Researcher: How does a binder cover an exposed hydrophobic patch while accommodating the charges of both signs around it? That is the problem at this largely helical site on a bacterial DUF507 domain-containing protein.

The target sequence is: MRLKDEQIARLAERLLEGLTAAGLITLKAERGKILDGIRRAVATDIKGEEELEKEAERLLEQTLRSMGSGAGIDRHRMLKMIKDKLAKDRGVVL

The binder is a 122-residue nanobody, starting as: QVQLQESGGGLVQPGGSLRLSCAASGFTLNLLFESWVRQAPGEGREWVSDIDGTTGSPYYADSVKGRFTIARDNVKNTLYLLMDSLKSDDTAVYYCARLDYDSGRRRLIAYWGQGTQVTVSS

A model of the two together, with the target as the first chain:
Amino acid sequence: MRLKDEQIARLAERLLEGLTAAGLITLKAERGKILDGIRRAVATDIKGEEELEKEAERLLEQTLRSMGSGAGIDRHRMLKMIKDKLAKDRGVVL
Amino acid sequence: QVQLQESGGGLVQPGGSLRLSCAASGFTLNLLFESWVRQAPGEGREWVSDIDGTTGSPYYADSVKGRFTIARDNVKNTLYLLMDSLKSDDTAVYYCARLDYDSGRRRLIAYWGQGTQVTVSS
Repeated sequence: MRLKDEQIARLAERLLEGLTAAGLITLKAERGKILDGIRRAVATDIKGEEELEKEAERLLEQTLRSMGSGAGIDRHRMLKMIKDKLAKDRGVVL
Repeated sequence: QVQLQESGGGLVQPGGSLRLSCAASGFTLNLLFESWVRQAPGEGREWVSDIDGTTGSPYYADSVKGRFTIARDNVKNTLYLLMDSLKSDDTAVYYCARLDYDSGRRRLIAYWGQGTQVTVSS
């Protein structure tokens, strides 16, 4: 999923409002500085997930070429194995 | 630099059992998965079983499900295939394969063993 910068900014505002309303955080710095930090973290996460998906698809193609015919192994399962490995190596929860 | 060595093949009667081993030596990377593949004379390669390197989940071809068990010993860096209720159709050279992920070069590295012969004959 690809979000525009404006959508990311709105998501960051909703996250800050929700966390504050739930009592999970207390603002100790300017709201604008905190929003920018949240916005950048969200943008980094979205880019990281997109890059992980593209890398998993590239590695899937490499795997299909190198393993040859795998009767009973399917594309979806192989993609999931690759994605799980990349996520674990990068410390990302899927 | 990783080398895979299969062992445990041999001649066995129908209904018999064998345990195949695949020992990995050398520098290891991030294991993606390991697999057993077999090739009967005059035929293409047939996937038999694999194990997910992250979750440890095993998977089997329908032709061997319920008769074969794949397992991995992470301490010995060794992959096993326990084969029970062997049939003449299981006669083949069995190869182990390993895919490692090289995160520094962002690519997979495939390793193959030289194979071990399993012959099921009365």

Modeller: The structures and binding effects here are computed predictions, not experimental findings. Numbering is sequential along each chain, with no antibody scheme. Each step edits the running best, initially the starting design.

Researcher: Will R107Y, in CDR3, let the binder engage the target more strongly?

Modeller: No, about as strongly, by prediction. The binder's Arg107 only grazes target Leu59 and Gln62, and tyrosine just brushes those two and Arg58. A backbone hydrogen bond appears between binder Leu31 and target Lys85, without evident benefit. Arginine stays.

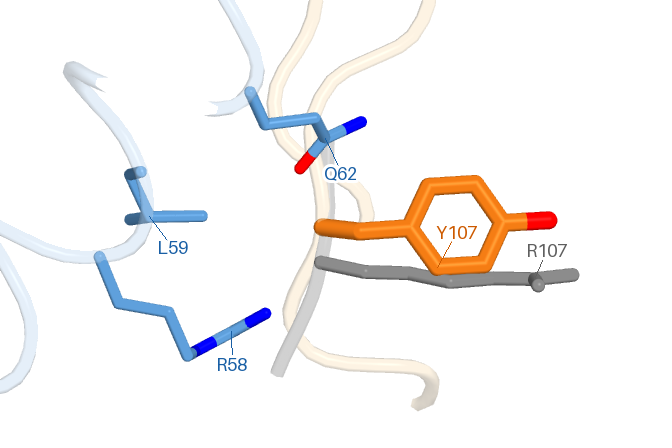
R107Y is shown with the old side chain gray, the new one orange, and target Arg58, Leu59 and Gln62 blue. These views use one predicted model apiece and draw its polar contacts as dashes; only those that persist from model to model count as bonds in the text.

Researcher: Is R106W, next door, an upgrade over the running best?

Modeller: No, it's a predicted downgrade. The binder's Arg106 lies against target Glu55, forms a salt bridge with it and makes a backbone hydrogen bond to Arg58, though it sits near the target's positive Arg90. Tryptophan cannot be placed reliably, so the cause is uncertain. The edit is dropped.

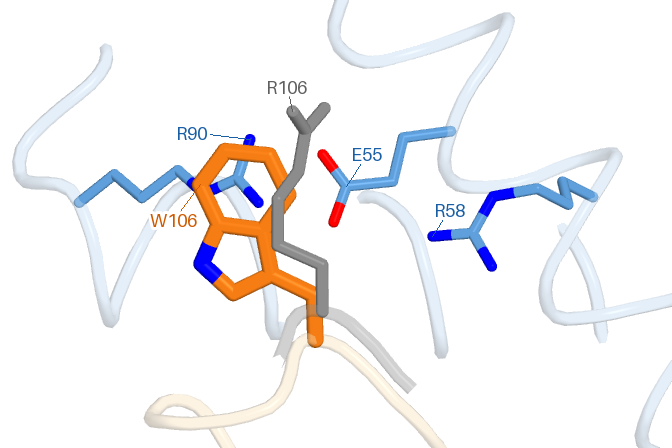
R106W is shown with target Glu55, Arg58 and Arg90.

Researcher: Does Y59D, in CDR2, give better affinity than the running best has?

Modeller: No, about equal computed affinity. The binder's Tyr59 rests against target Arg77, and aspartate keeps that contact while adding a salt bridge. Other contacts form with target Arg77 and Met78, but binder Phe33 leaves target Met67. The changes may cancel, and tyrosine stays.

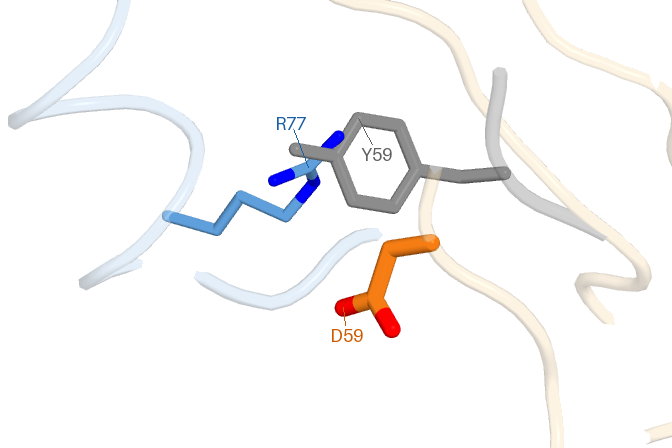
Y59D is shown with target Arg77.

Researcher: Is N30D, in CDR1, likely to strengthen binding?

Modeller: Yes, the predictions say so. The binder's Asn30 already touches target Lys85, and aspartate, similar in size but negative, adds a salt bridge. That lysine also gains a backbone hydrogen bond with binder Leu31, a hydrogen bond with Thr54 and packing from Tyr101. The charge pair plausibly holds it where all three CDRs can reach it. N30D joins the running best.

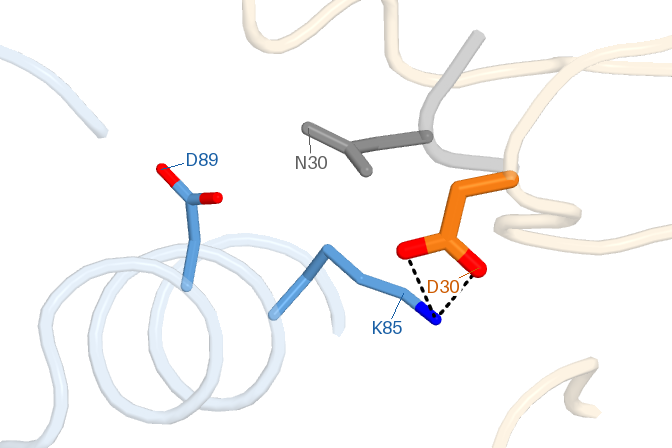
N30D is shown with target Lys85 and Asp89.

Researcher: Say D52G goes into CDR2. Gain, loss, or no real change in binding?

Modeller: A predicted loss. The binder's Asp52 sits against target Met81, which glycine hardly reaches. The hydrogen bonds from binder Leu31 and Thr54 to target Lys85 also disappear. Removing the side chain probably costs packing and may loosen the loop. Aspartate stays.

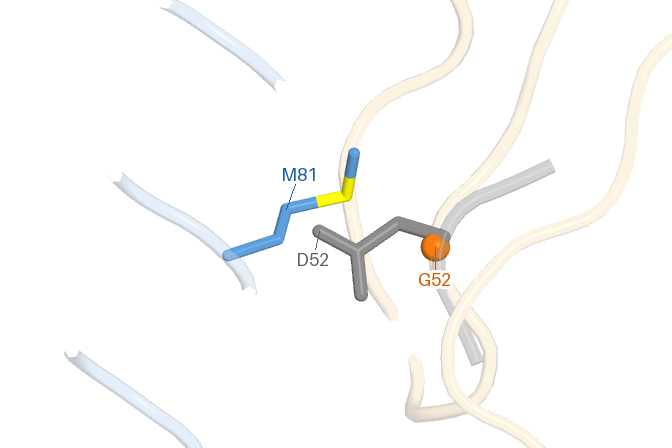
D52G is shown with target Met81.

Researcher: Is Y101R, in CDR3, good or bad news for binding?

Modeller: Bad news: modelled binding suffers. The binder's Tyr101 lies across target Lys85, Leu86 and Asp89, whereas arginine has no dependable placement. A flexible, charged chain may be a poor substitute for the ring's broad surface. The edit is dropped.

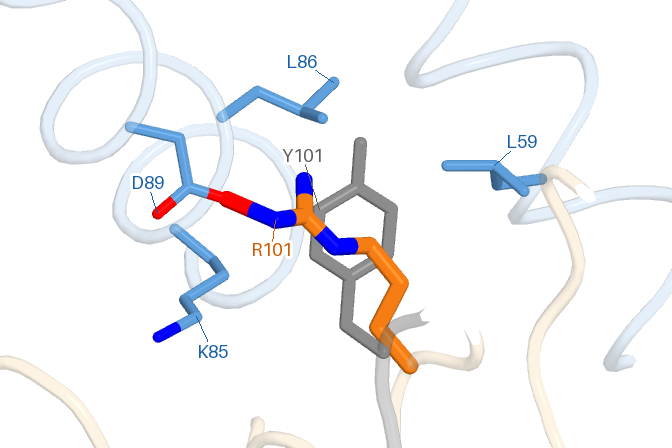
Y101R is shown with target Leu59, Lys85, Leu86 and Asp89.

Researcher: Will S103K, also in CDR3, let the binder engage more strongly?

Modeller: No, it's expected to bind about as strongly. The binder's Ser103 scarcely meets target Asp89, while lysine reaches it and forms a salt bridge. The attraction may only repay the cost of shedding water and restraining a long side chain. Serine stays.

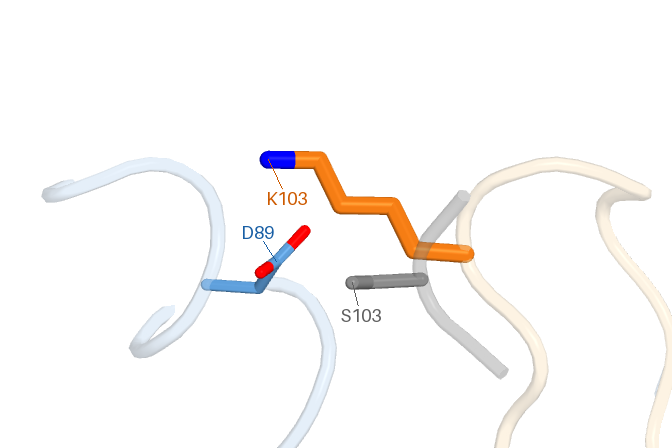
S103K is shown with target Asp89.

Researcher: Is R107T an upgrade for binding?

Modeller: No, it's a predicted sideways move. Threonine replaces the binder arginine's glancing contacts with target Leu59 and Gln62 by a hydrogen bond to Gln62. Water may serve that glutamine about equally well. The running best is unchanged.

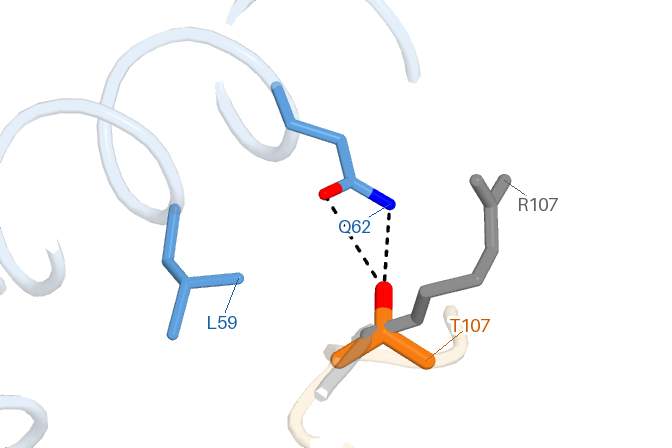
R107T is shown with target Leu59 and Gln62.

Researcher: Does Y101M give the binder better affinity?

Modeller: No, poorer predicted affinity. Methionine keeps the tyrosine's contacts with target Lys85 and Leu86 but loses Asp89, and binder Leu31 and Thr54 lose their hydrogen bonds to Lys85. Together with the arginine result, this suggests that tyrosine's rigid shape or reach matters beyond simple hydrophobicity. Tyrosine stays.

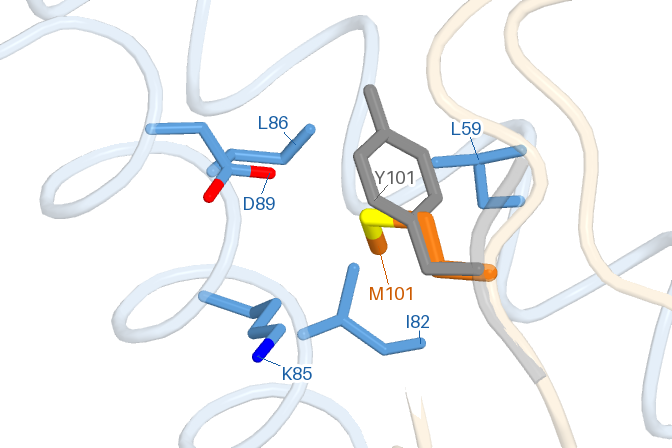
Y101M is shown with target Leu59, Ile82, Lys85, Leu86 and Asp89.

Researcher: With N30D in place, is R106W likely to strengthen binding?

Modeller: No, it's predicted to weaken it. Here arginine and tryptophan both make the backbone hydrogen bond to target Arg58, and the edit removes a like charge near target Arg90. Binder Trp47 gains contact with target Ile73, while binder Leu99 loses target Met67. Arginine has no salt bridge to target Glu55 to lose this time, so the contacts don't clearly explain the result. Arginine stays.

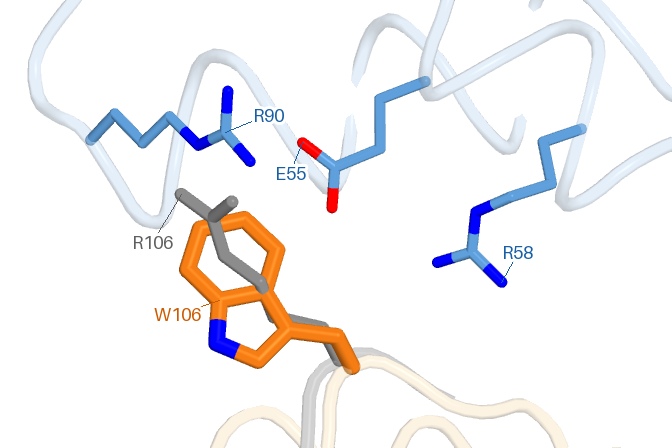
R106W is shown with target Glu55, Arg58 and Arg90.

Researcher: Suppose CDR2 carries T54E. Gain, loss, or no real change?

Modeller: No real change in computed binding. The binder's Thr54 hydrogen-bonds to target Lys85, whereas glutamate forms salt bridges with Lys85 and Lys88. Binder Leu31 loses its backbone hydrogen bond to Lys85, so this looks like an even trade of polar interactions. Threonine stays.

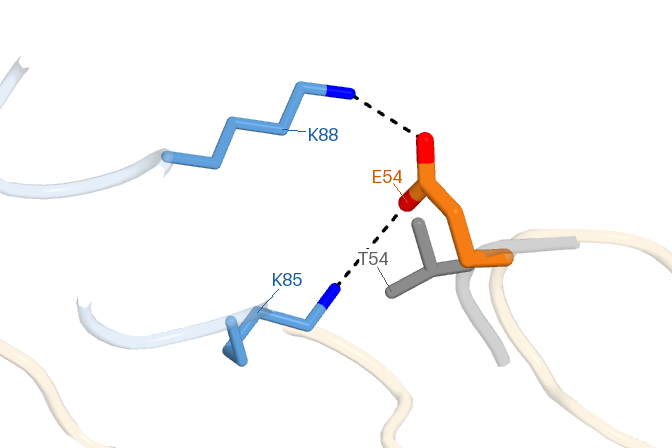
T54E is shown with target Lys85 and Lys88.

Researcher: Is A110F, in CDR3, good or bad news?

Modeller: Bad news: predicted binding falls. The binder's Ala110 lightly touches target Ser66 and Met67. Phenylalanine settles against Met67, but binder Leu99 loses its contact with that methionine. The large ring may be crowding the existing packing. The edit is dropped.

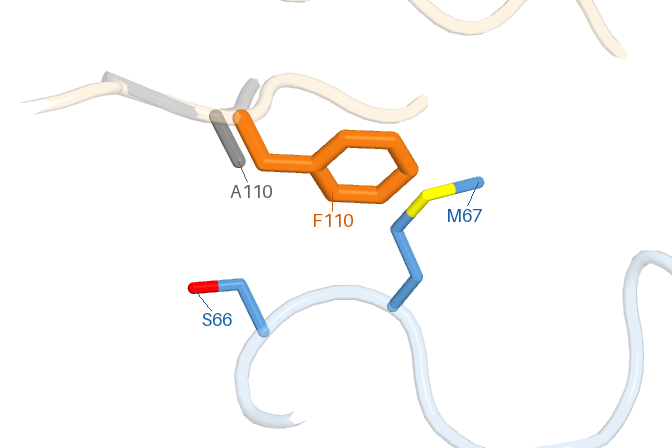
A110F is shown with target Ser66 and Met67.

Researcher: Will L32V, in CDR1, let the binder engage more strongly?

Modeller: Yes, more strongly, as modelled. Leucine and valine both meet target Met81, Ile82 and Lys85, so the contact differences lie elsewhere. Binder Asp52 gains a salt bridge to target Lys80, binder Thr54 settles against target Asp84 and Lys88, and binder Arg106 is no longer close to target Arg90. In exchange, binder Trp47 and Leu99 lose target Gly72 and Met67, respectively. The shorter side chain may let CDR2 seat better. L32V is carried forward with N30D.

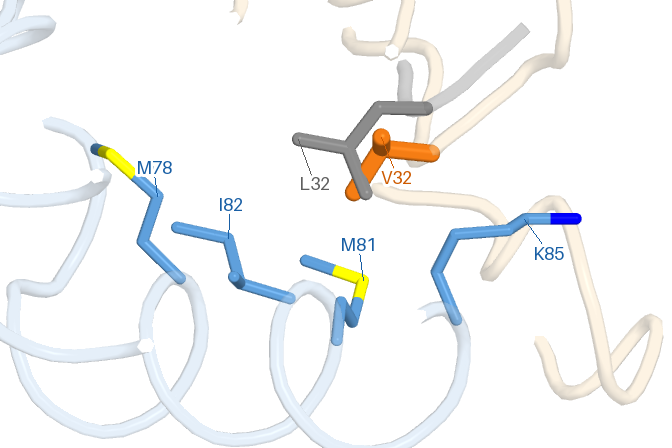
L32V is shown with target Met78, Met81, Ile82 and Lys85.

Researcher: Is R107N an upgrade over that running best?

Modeller: No, a sideways move in predicted binding. Like arginine, asparagine only skims target Leu59 and Gln62, and it brushes Arg58 too. Binder Arg106 loses both a salt bridge with target Glu55 and a like-charge approach to Arg58, which may balance out. Position 107 appears tolerant, and arginine stays.

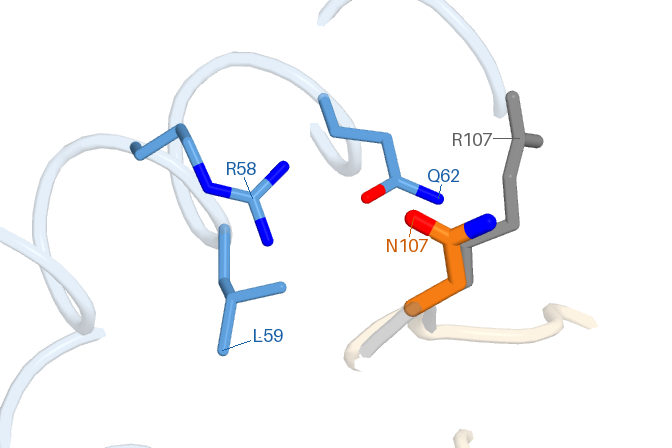
R107N is shown with target Arg58, Leu59 and Gln62.

Researcher: Does L108T, in CDR3, give better affinity?

Modeller: Yes, better computed affinity. The binder's Leu108 contacts target Leu59 and Ile82 and makes a backbone hydrogen bond to Gln62. Threonine gives up Ile82, keeps the others and adds a hydrogen bond to target Thr63. Binder Phe33 also trades target Ile73 for Met67, and binder Trp47 regains target Gly72. Giving the Thr63 hydroxyl a partner plausibly outweighs the lost hydrophobic contact. L108T joins the running best.

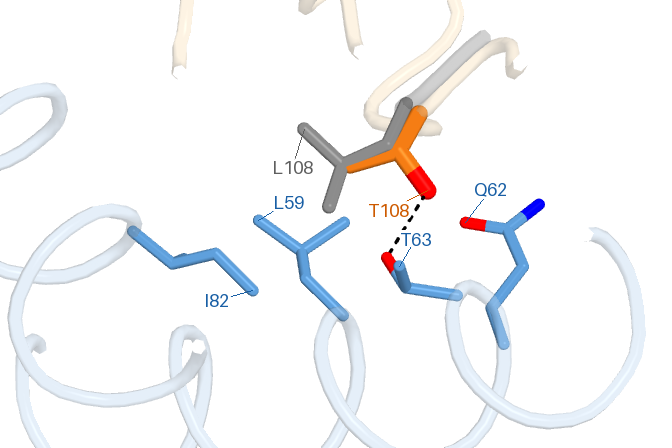
L108T is shown with target Leu59, Gln62, Thr63 and Ile82.

Researcher: Is L99I, in the same loop, likely to strengthen binding?

Modeller: No, it's expected to be neutral. The binder's Leu99 touches target Thr63 and Ile82, while isoleucine touches Thr63 and Met67. Binder Ala110 gains target Ser66, and binder Val32 loses target Met81. Moving the branch seems merely to redistribute packing. Leucine stays.

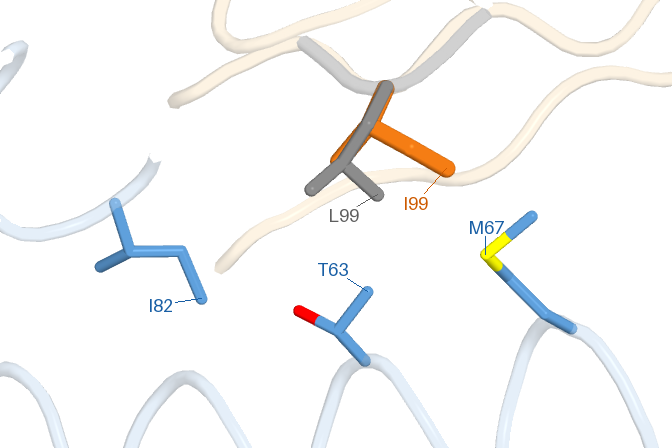
L99I is shown with target Thr63, Met67 and Ile82.

Researcher: Say S57D goes into CDR2. Gain, loss, or no real change?

Modeller: No real change is predicted. The binder's Ser57 has no consistent target contact, and aspartate only grazes target Lys80, probably too loosely for the opposite charges to help. Binder Phe33 and Arg45 pick up target Ile73 and Gly70, respectively, without evident benefit. Serine stays.

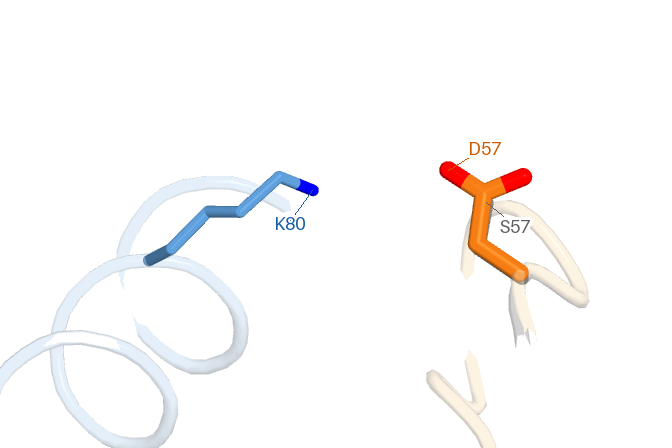
S57D is shown with target Lys80.

Researcher: Is T108N good or bad news for binding?

Modeller: Neutral news, by prediction. Asparagine loses threonine's packing against target Leu59 but keeps the backbone hydrogen bond to Gln62 and the hydrogen bond to Thr63. That supports the inference that a polar partner for Thr63 matters more here than hydrophobic bulk. Threonine stays.

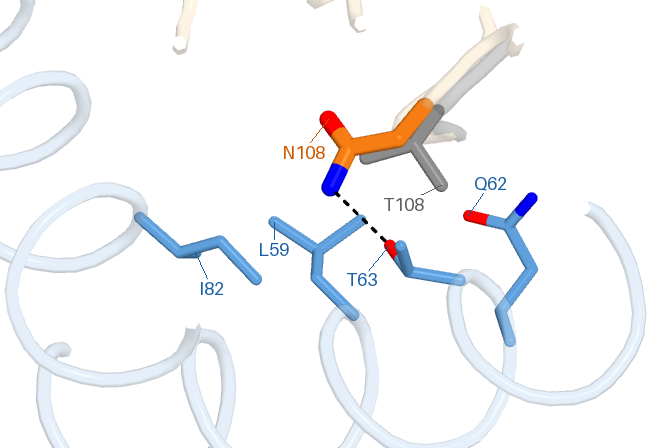
T108N is shown with target Leu59, Gln62, Thr63 and Ile82.

Researcher: Will T54R let the binder engage more strongly?

Modeller: No, less strongly, as computed. The binder's Thr54 now rests against target Asp84 and Lys88. Arginine forms a salt bridge with Asp84 but loses Lys88 and brings positive charge near target Lys80. Binder Asp50 also loses packing against target Met81, as do binder Asp52 and Thr55 against Asp84. Since glutamate is tolerated in an earlier background, repulsion and disturbed neighbors seem likelier causes than length alone. The edit is dropped.

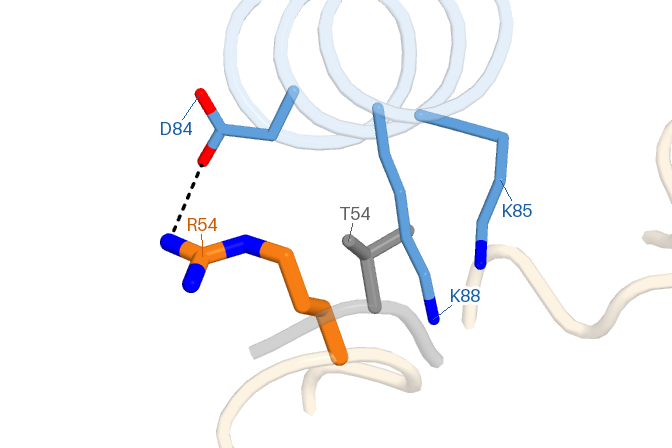
T54R is shown with target Asp84, Lys85 and Lys88.

Researcher: Which design is best overall?

Modeller: The one carrying N30D, L32V and L108T. It is predicted to bind far better than the start, and its interface is modelled with confidence.

Its sequence is: QVQLQESGGGLVQPGGSLRLSCAASGFTLDLVFESWVRQAPGEGREWVSDIDGTTGSPYYADSVKGRFTIARDNVKNTLYLLMDSLKSDDTAVYYCARLDYDSGRRRTIAYWGQGTQVTVSS

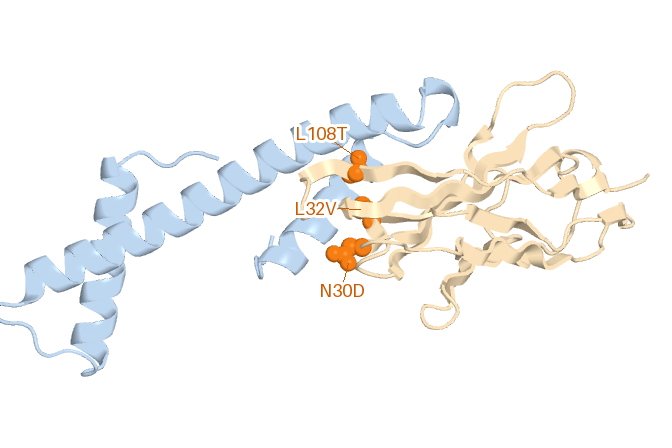
The whole final complex is shown with the target pale blue, the binder pale orange, and the side chains changed by N30D, L32V and L108T as orange spheres.

Researcher: What does this target want from a binder?

Modeller: The predictions favor a closely fitted hydrophobic center. Binder Val32, Phe33 and Leu99 together cover target Met67, Met78, Met81 and Ile82, with valine preferred to leucine at 32. In the binder's framework, Trp47 covers the target's Gly72 and Ile73 loop, and Trp112 meets target Met67 and Ala71. Binder position 101 favors tyrosine, lying against target Leu59, Lys85 and Leu86.

Around that center, they favor well-placed polar groups on the binder: aspartate at 30 for target Lys85, and threonine or asparagine at 108 for target Thr63. Binder Asp50 and Asp52 pair with target Arg77 and Lys80, and binder Arg106 with target Glu55.

They argue against glycine at binder position 52, arginine at 54, arginine or methionine at 101, tryptophan at 106 and phenylalanine at 110. The edits tried at 57, 59, 99, 103 and 107 change little. An added salt bridge is often no help by itself, so judge each one by what happens to the contacts around it.